Shaping a nanobody against a Microviridae nonstructural protein

An arginine on a helix supplies the only positively charged side chain at this site on a nonstructural protein from unclassified Microviridae. The binder is a 112-residue nanobody, numbered sequentially rather than by an antibody scheme. Every structure and binding verdict here is computed, not measured.

Target sequence: MKIFTVHDSKAEAYLPPFYMKTKGEALRAFETTVKDTNSQFNKYPHDYTLVELGNFDENSAAIVTHQAPLILANASEYIH

Starting nanobody: EVQLVESGGGLVQAGGSLRLSCVASGILESYSLLAWYRQPPGNERDWVATIIPIIINYADSVKGRFTVSRDNAKNTLYLQMNSLEPEDTATYYCWDDLNKIWGQGTLVTVSS

Folding the sequences together gives this model.
């Protein structure tokens, strides 16, 4: 499993992390959330950045993080 | 094709609880946005809650009283409704944003 989160630059903090098998699934989930007019990602798109943190091994429960969060997309990329 | 069927609606007194279920006929993708909406008698559909791996969001009018959850193994979306009020009276619909599909609806009536 890959580990992802979203950075909120206004709060200078990260949302609780979530898990998906692939980067593509995380990007699809992020795009869908951004296009949802009921979400803060839609209202303040420049503030939200999707990042990949690392991997979670389902067999060993090991968590191995990247040296730094890997930036995948900013929410403003899906607006306009 | 995925089809959605809601159940669990009924008549309940104010202060009571109900749990709605929305069962899909096919596999719900883990990255899909699933939502609950409700349509009060004579009004338009209003958003209630959204669940997606990134975040769960609630309308202000239901926050703290309603809880959305999903069971991917059963392809089922749930809405736990507590502390029900007469203004919660509506037909409740589930929504799958990936497939652009509505359920048929389940009626919830909250008596005072």
């Amino acid at each position: 499993m890959k580990i992802f989160t979203v950075h909120d630059s206004k709060a200078e903090a990260y949302l609780p992390p979530f898990y998906m098998k692939t980067k593509g699934e995380a990007l699809r989930a992020f795009e869908t959330t951004v296009k949802d007019t009921n979400s803060q990602f839609n209202k303040y798109p420049h503030d939200y950045t999707l990042v990949e943190l690392g991997n979670f091994d389902e067999n060993s429960a090991a968590i191995v993080t990247h040296q730094a969060p890997l930036i995948l997309a900013n929410a403003s990329e899906y607006i306009h | 094709e995925v089809q959605l069927v809601e159940s669990g609606g009924g008549l309940v007194q104010a202060g009571g609880s109900l749990r709605l279920s929305c069962v899909a006929s096919g596999i719900l993708e883990s990255y899909s946005l699933l939502a609950w909406y409700r349509q009060p008698p004579g009004n338009e559909r209003d958003w209630v809650a959204t669940i997606i791996p990134i975040i769960i969001n609630y309308a202000d009018s239901v926050k703290g009283r309603f809880t959305v959850s999903r069971d991917n193994a059963k392809n089922t979306l749930y809405l736990q409704m507590n502390s029900l009020e007469p203004e919660d009276t509506a037909t409740y619909y589930c929504w799958d944003d990936l497939n652009k599909i509505w359920g048929q609806g389940t009626l919830v009536t909250v008596s005072s």

Each mutant is made from, and compared with, the best design so far, called the working design.

Does P53L show enhanced affinity over the starting design? No, predicted affinity is diminished. The binder's Pro53, in CDR2, rests against the target's Met20. With leucine the complex cannot be placed reliably, so the cause is uncertain, though proline's rigidity may help shape the loop.

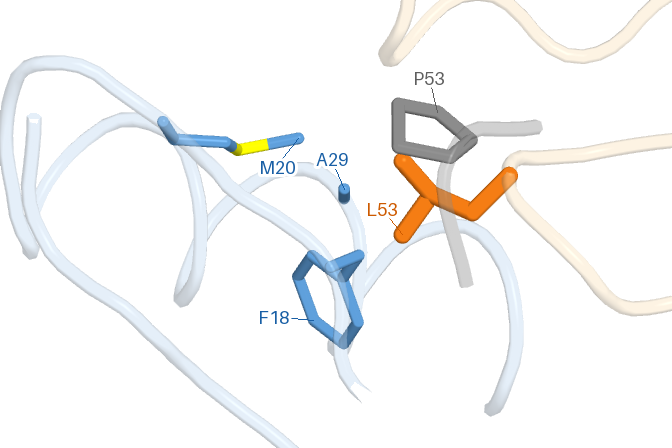
P53L near target Phe18, Met20 and Ala29, with the old side chain gray, the new one orange and target residues blue. Dashes in these pictures mark polar contacts in a single prediction; the text follows the consensus of the predictions, so the two can differ.

Is D97A a better binder? No, it is predicted to be much poorer. Asp97, in CDR3, only grazes the target's Thr32, and the mutant has no dependable pose. So faint a contact does not explain the loss.

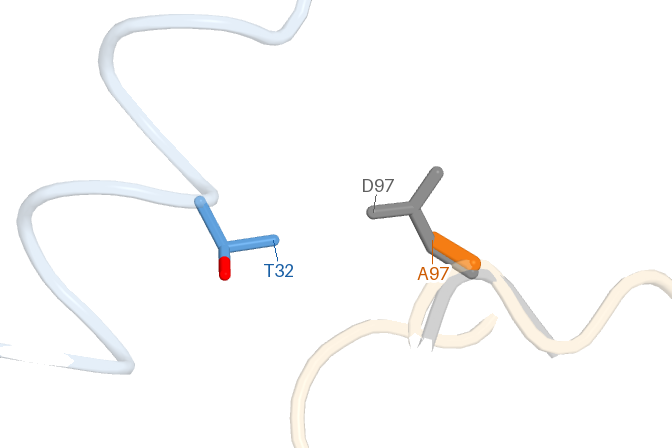
D97A laid onto the earlier design's pose, beside target Thr32.

Should I54L be considered a downgrade? Yes, the model makes it one. Ile54, in CDR2, sits among the target's Phe18, Ala29, Phe30 and Phe41, while leucine yields no trustworthy pose. Both are equally large and hydrophobic, which suggests that shape matters here.

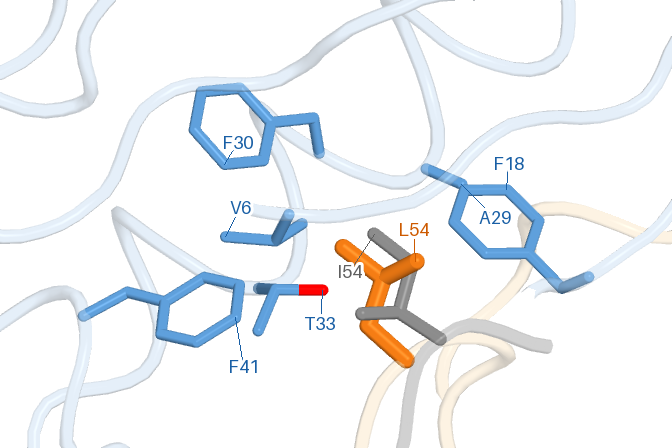
I54L among target Val6, Phe18, Ala29, Phe30, Thr33 and Phe41.

Does S30G+T50P at least match the working design? No, its predicted binding falls far short. Ser30, in CDR1, brushes the target's Met20 and Glu25, and Thr50, in CDR2, brushes Asp36. The mutant's placement is uncertain. Glycine loosens a backbone and proline constrains it, but neither mutation can be singled out.

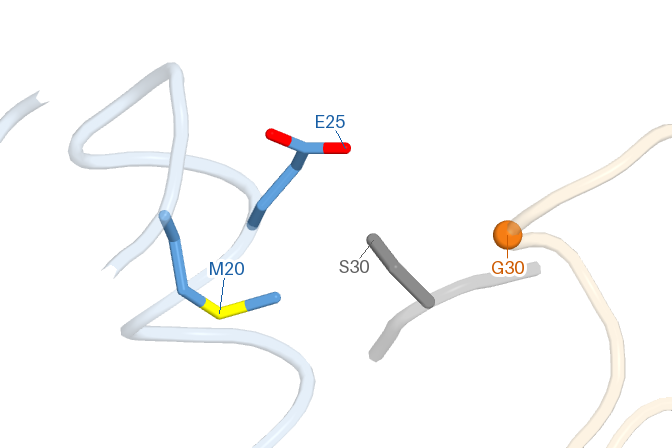
S30G laid onto the earlier design's pose, near target Met20 and Glu25.

Does L33H qualify as an improvement? It does not; computed binding goes down. Leu33, in CDR1, lies against the target's Thr32 and Asp36. Histidine gives no reliable pose, and its flat, polar ring may be a poor substitute for leucine's nonpolar packing.

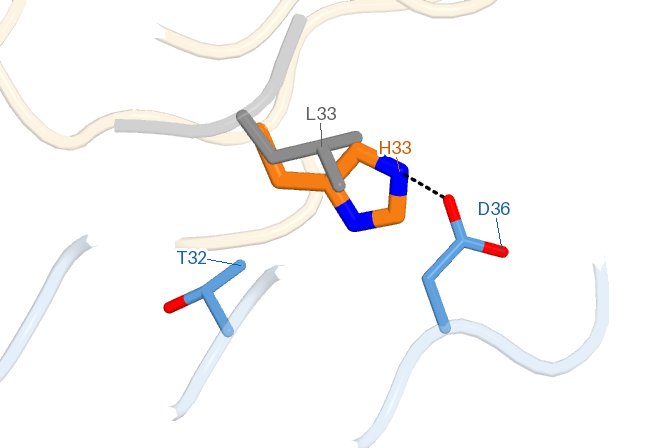
L33H beside target Thr32 and Asp36.

Does I52T enhance affinity? Yes, predicted affinity is greatly enhanced. In CDR2, Ile52 leans on the target's Ala29 and Thr32, whereas Thr52 packs against Thr33 and hydrogen bonds to it. The binder's Pro53 also gains contact with Ala29, and Ile55 with Thr33 and Phe41. The smaller side chain probably lets the loop settle against the helix. This mutant becomes the working design.

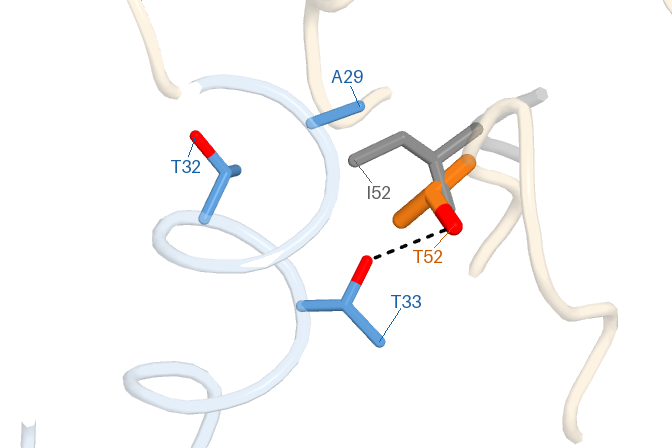
I52T near target Ala29, Thr32 and Thr33.

Is L33T the better binder? No, it is modelled as far poorer. Thr33 of the binder makes a hydrogen bond to the target's Thr32 but gives up leucine's packing on Thr32 and Asp36. As with histidine, polarity seems not to replace a leucine here.

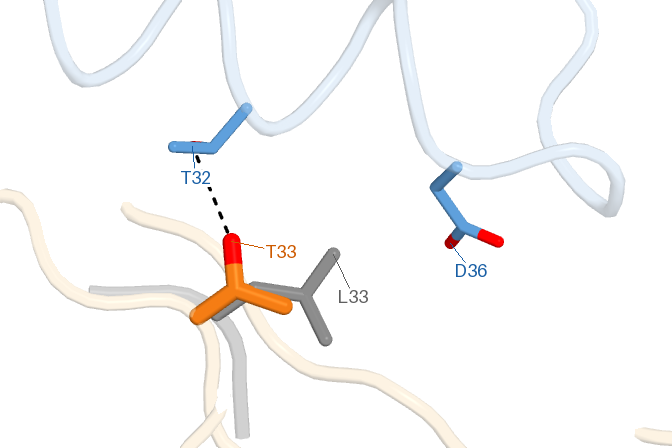
L33T beside target Thr32 and Asp36.

Is I54L a downgrade now that Thr52 is in place? Yes, a large one by prediction. In the working design, Ile54 reaches the target's Val6 as well as Phe18, Ala29, Phe30 and Phe41. Leucine keeps the others but misses Val6, so its different branching apparently fits this hydrophobic pocket less well.

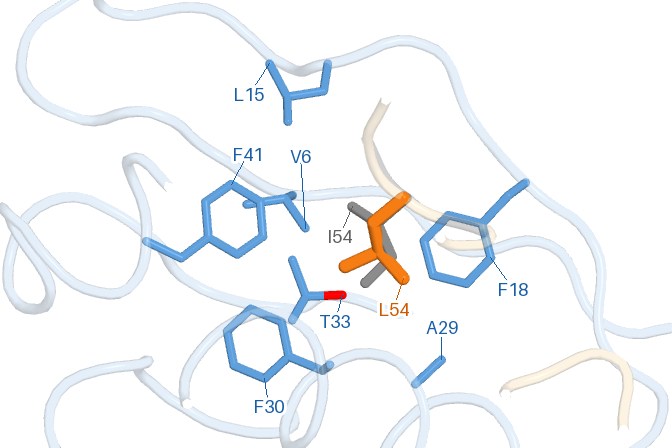
I54L among target Val6, Leu15, Phe18, Ala29, Phe30, Thr33 and Phe41.

Does I54S hold level with the working design? No, it is expected to bind far more weakly. The mutant has no credible pose. A short, polar serine presumably cannot fill the space that isoleucine occupies between the target's Val6, Ala29 and phenylalanines.

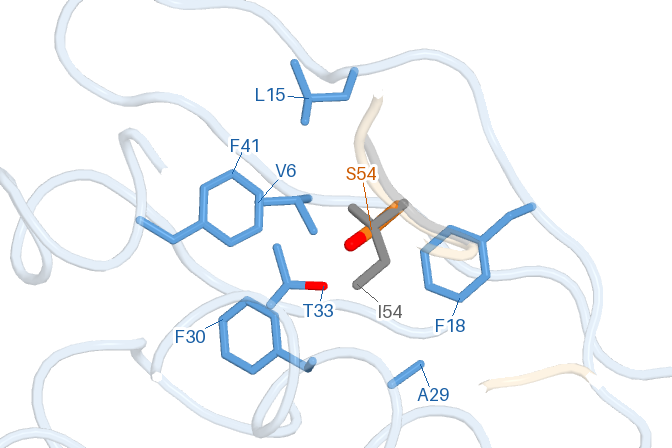
I54S laid onto the earlier design's pose, among target Val6, Leu15, Phe18, Ala29, Phe30, Thr33 and Phe41.

Does S30L+Y31T count as a gain? It does not; predicted binding drops. Leu30 skims the target's Met20 and loses serine's faint touch on Glu25. Thr31, like Tyr31, meets Glu25, Arg28 and Ala29, but exchanges a hydrogen bond to Arg28 for a backbone one with Thr32. Losing the ring may matter, although these CDR1 mutations cannot be separated.

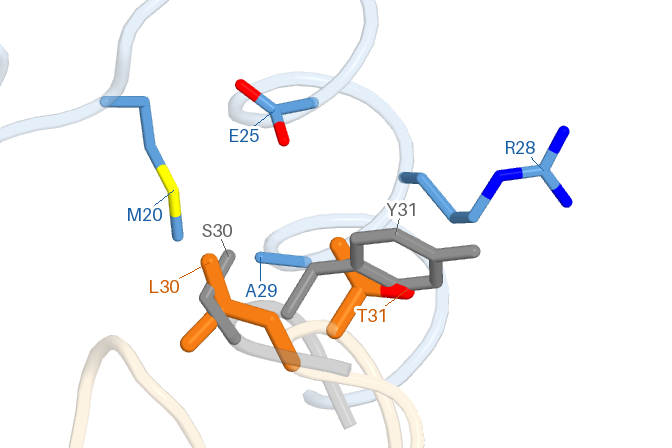
S30L+Y31T near target Met20, Glu25, Arg28 and Ala29.

Does T52H raise affinity? No, computed affinity is sharply diminished. His52 retains threonine's packing and hydrogen bonding with the target's Thr33 and adds both with Asp36. However, the binder's Asn57 loses its hydrogen bond to the backbone of Asn38. Despite the extra contacts, the ring may be too bulky for the loop to seat properly.

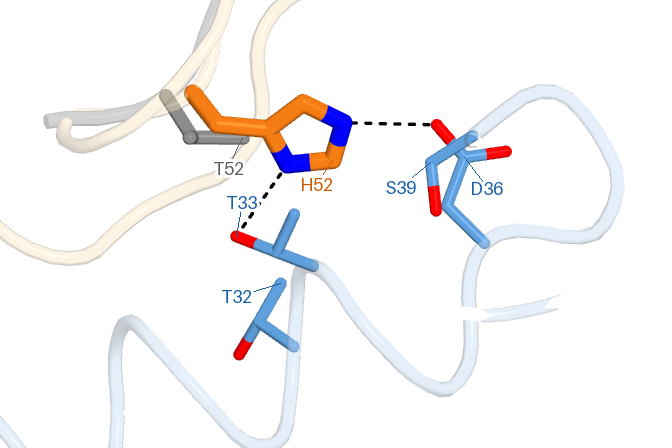
T52H near target Thr32, Thr33, Asp36 and Ser39.

Is T52G+N57S a better binder? No, it is predicted to be on par. Gly52 has no lasting target contact, and Ser57, also in CDR2, trades the bond to Asn38's backbone for glancing contact with Asn38 and Ser39. Pro53 leaves the target's Met20, but Ser30 now packs there and hydrogen bonds to Glu25, perhaps compensating. Small size at position 52 may count for more than the hydroxyl. The working design stays unchanged.

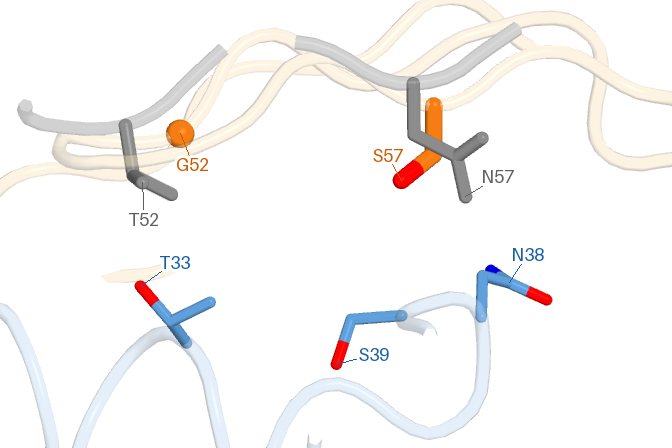
T52G+N57S near target Thr33, Asn38 and Ser39.

Would I54G be a step down? Yes, a steep one in the model, with no convincing pose. Glycine removes the side chain altogether, presumably leaving the pocket around the target's phenylalanines empty and the loop more flexible.

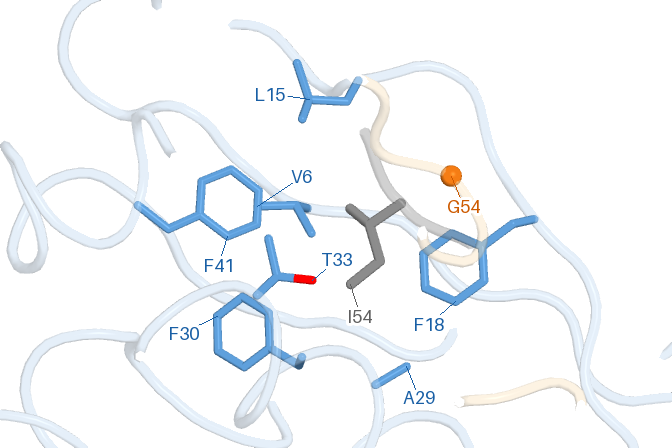
I54G among target Val6, Leu15, Phe18, Ala29, Phe30, Thr33 and Phe41.

Does T50R+N57L clear the bar set by the working design? Yes, and it is predicted to surpass it. Where Thr50 hardly reaches the target's Asp36, the long, positive Arg50 forms a salt bridge with it and packs against Asn38. Leu57 also rests on Asn38, replacing asparagine's bond to that backbone. Ser30 gains a hydrogen bond to Glu25, while Leu33 loses its packing on Thr32. Charge pairing is a plausible contributor, but neither mutation is tested alone. Both join Thr52 in the working design.

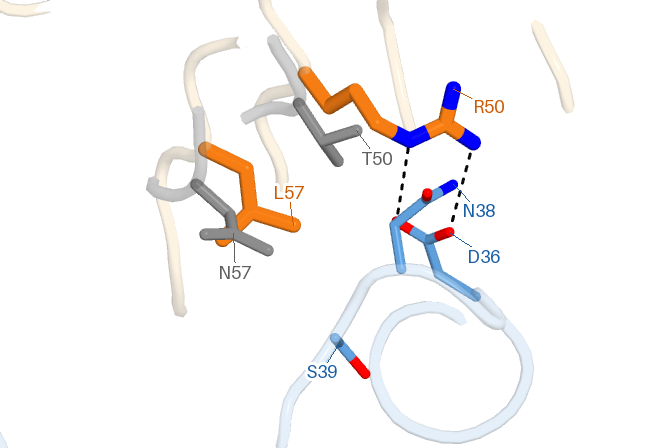
T50R+N57L near target Asp36, Asn38 and Ser39.

Does Y31F qualify as an advance? It does not; predicted binding is flat. Phe31 keeps tyrosine's packing on the target's Arg28 and Ala29 but loses the hydrogen bond to Arg28, suggesting that the ring does most of the work. The working design retains tyrosine.

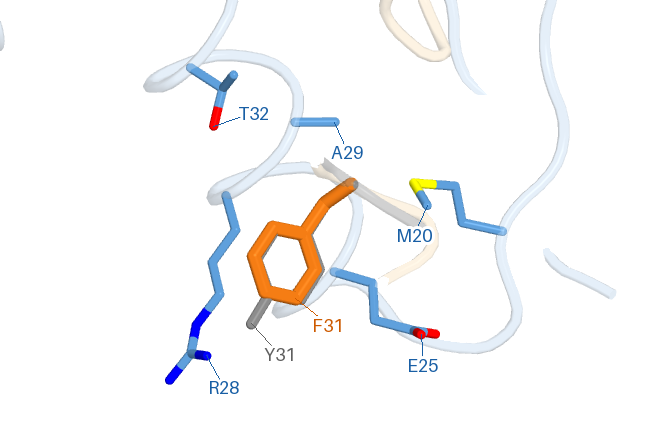
Y31F near target Met20, Glu25, Arg28, Ala29 and Thr32.

Does Y31L show enhanced affinity? No, modelled affinity is much diminished. Leu31 touches the target's Met20 and Arg28 and makes a backbone hydrogen bond with Thr32, but loses Ala29 and the bond to Arg28. Ser30 also parts from Glu25, and Ile54 from Val6. A flat aromatic ring seems to position the binder in a way leucine cannot.

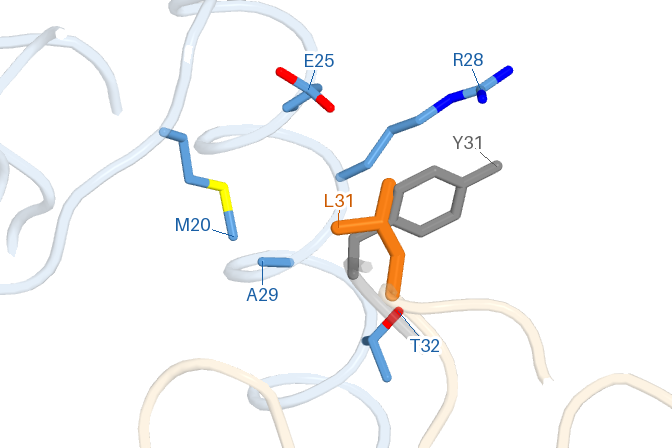
Y31L near target Met20, Glu25, Arg28, Ala29 and Thr32.

The best design overall is T50R+I52T+N57L, which has a confidently modelled interface and is predicted to bind far better than the start.

Final nanobody: EVQLVESGGGLVQAGGSLRLSCVASGILESYSLLAWYRQPPGNERDWVARITPIIILYADSVKGRFTVSRDNAKNTLYLQMNSLEPEDTATYYCWDDLNKIWGQGTLVTVSS

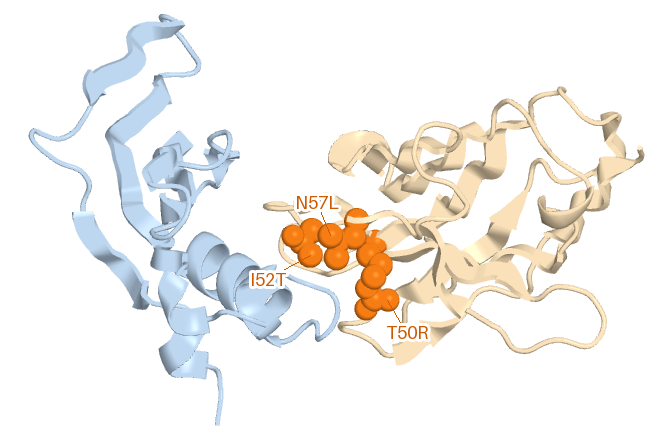
The whole final complex, with the target pale blue, the binder pale orange and side chains that differ from the start as orange spheres.

What does this target want from a binder? The predictions favor isoleucine at position 54, filling the pocket of target Val6, Phe18, Ala29, Phe30 and Phe41, flanked by Pro53 on Met20 and Ala29 and by Ile55 on Thr33, Ser39 and Phe41. They favor a small residue at 52, with threonine bonding to Thr33, an aromatic ring at 31 against Arg28, and leucine at 33 beside Asp36. Arg50 and Leu57 are favored as a pair, engaging Asp36 and Asn38, where the framework's Trp47 also binds in the model. At the other edge, Ser30 bonds to Glu25.

The predictions argue against leucine, serine or glycine at 54, bulk at 52, polar replacements at 33 and loss of the ring at 31. They also disfavor P53L, D97A and the pair S30G+T50P, so even residues with little target contact deserve caution.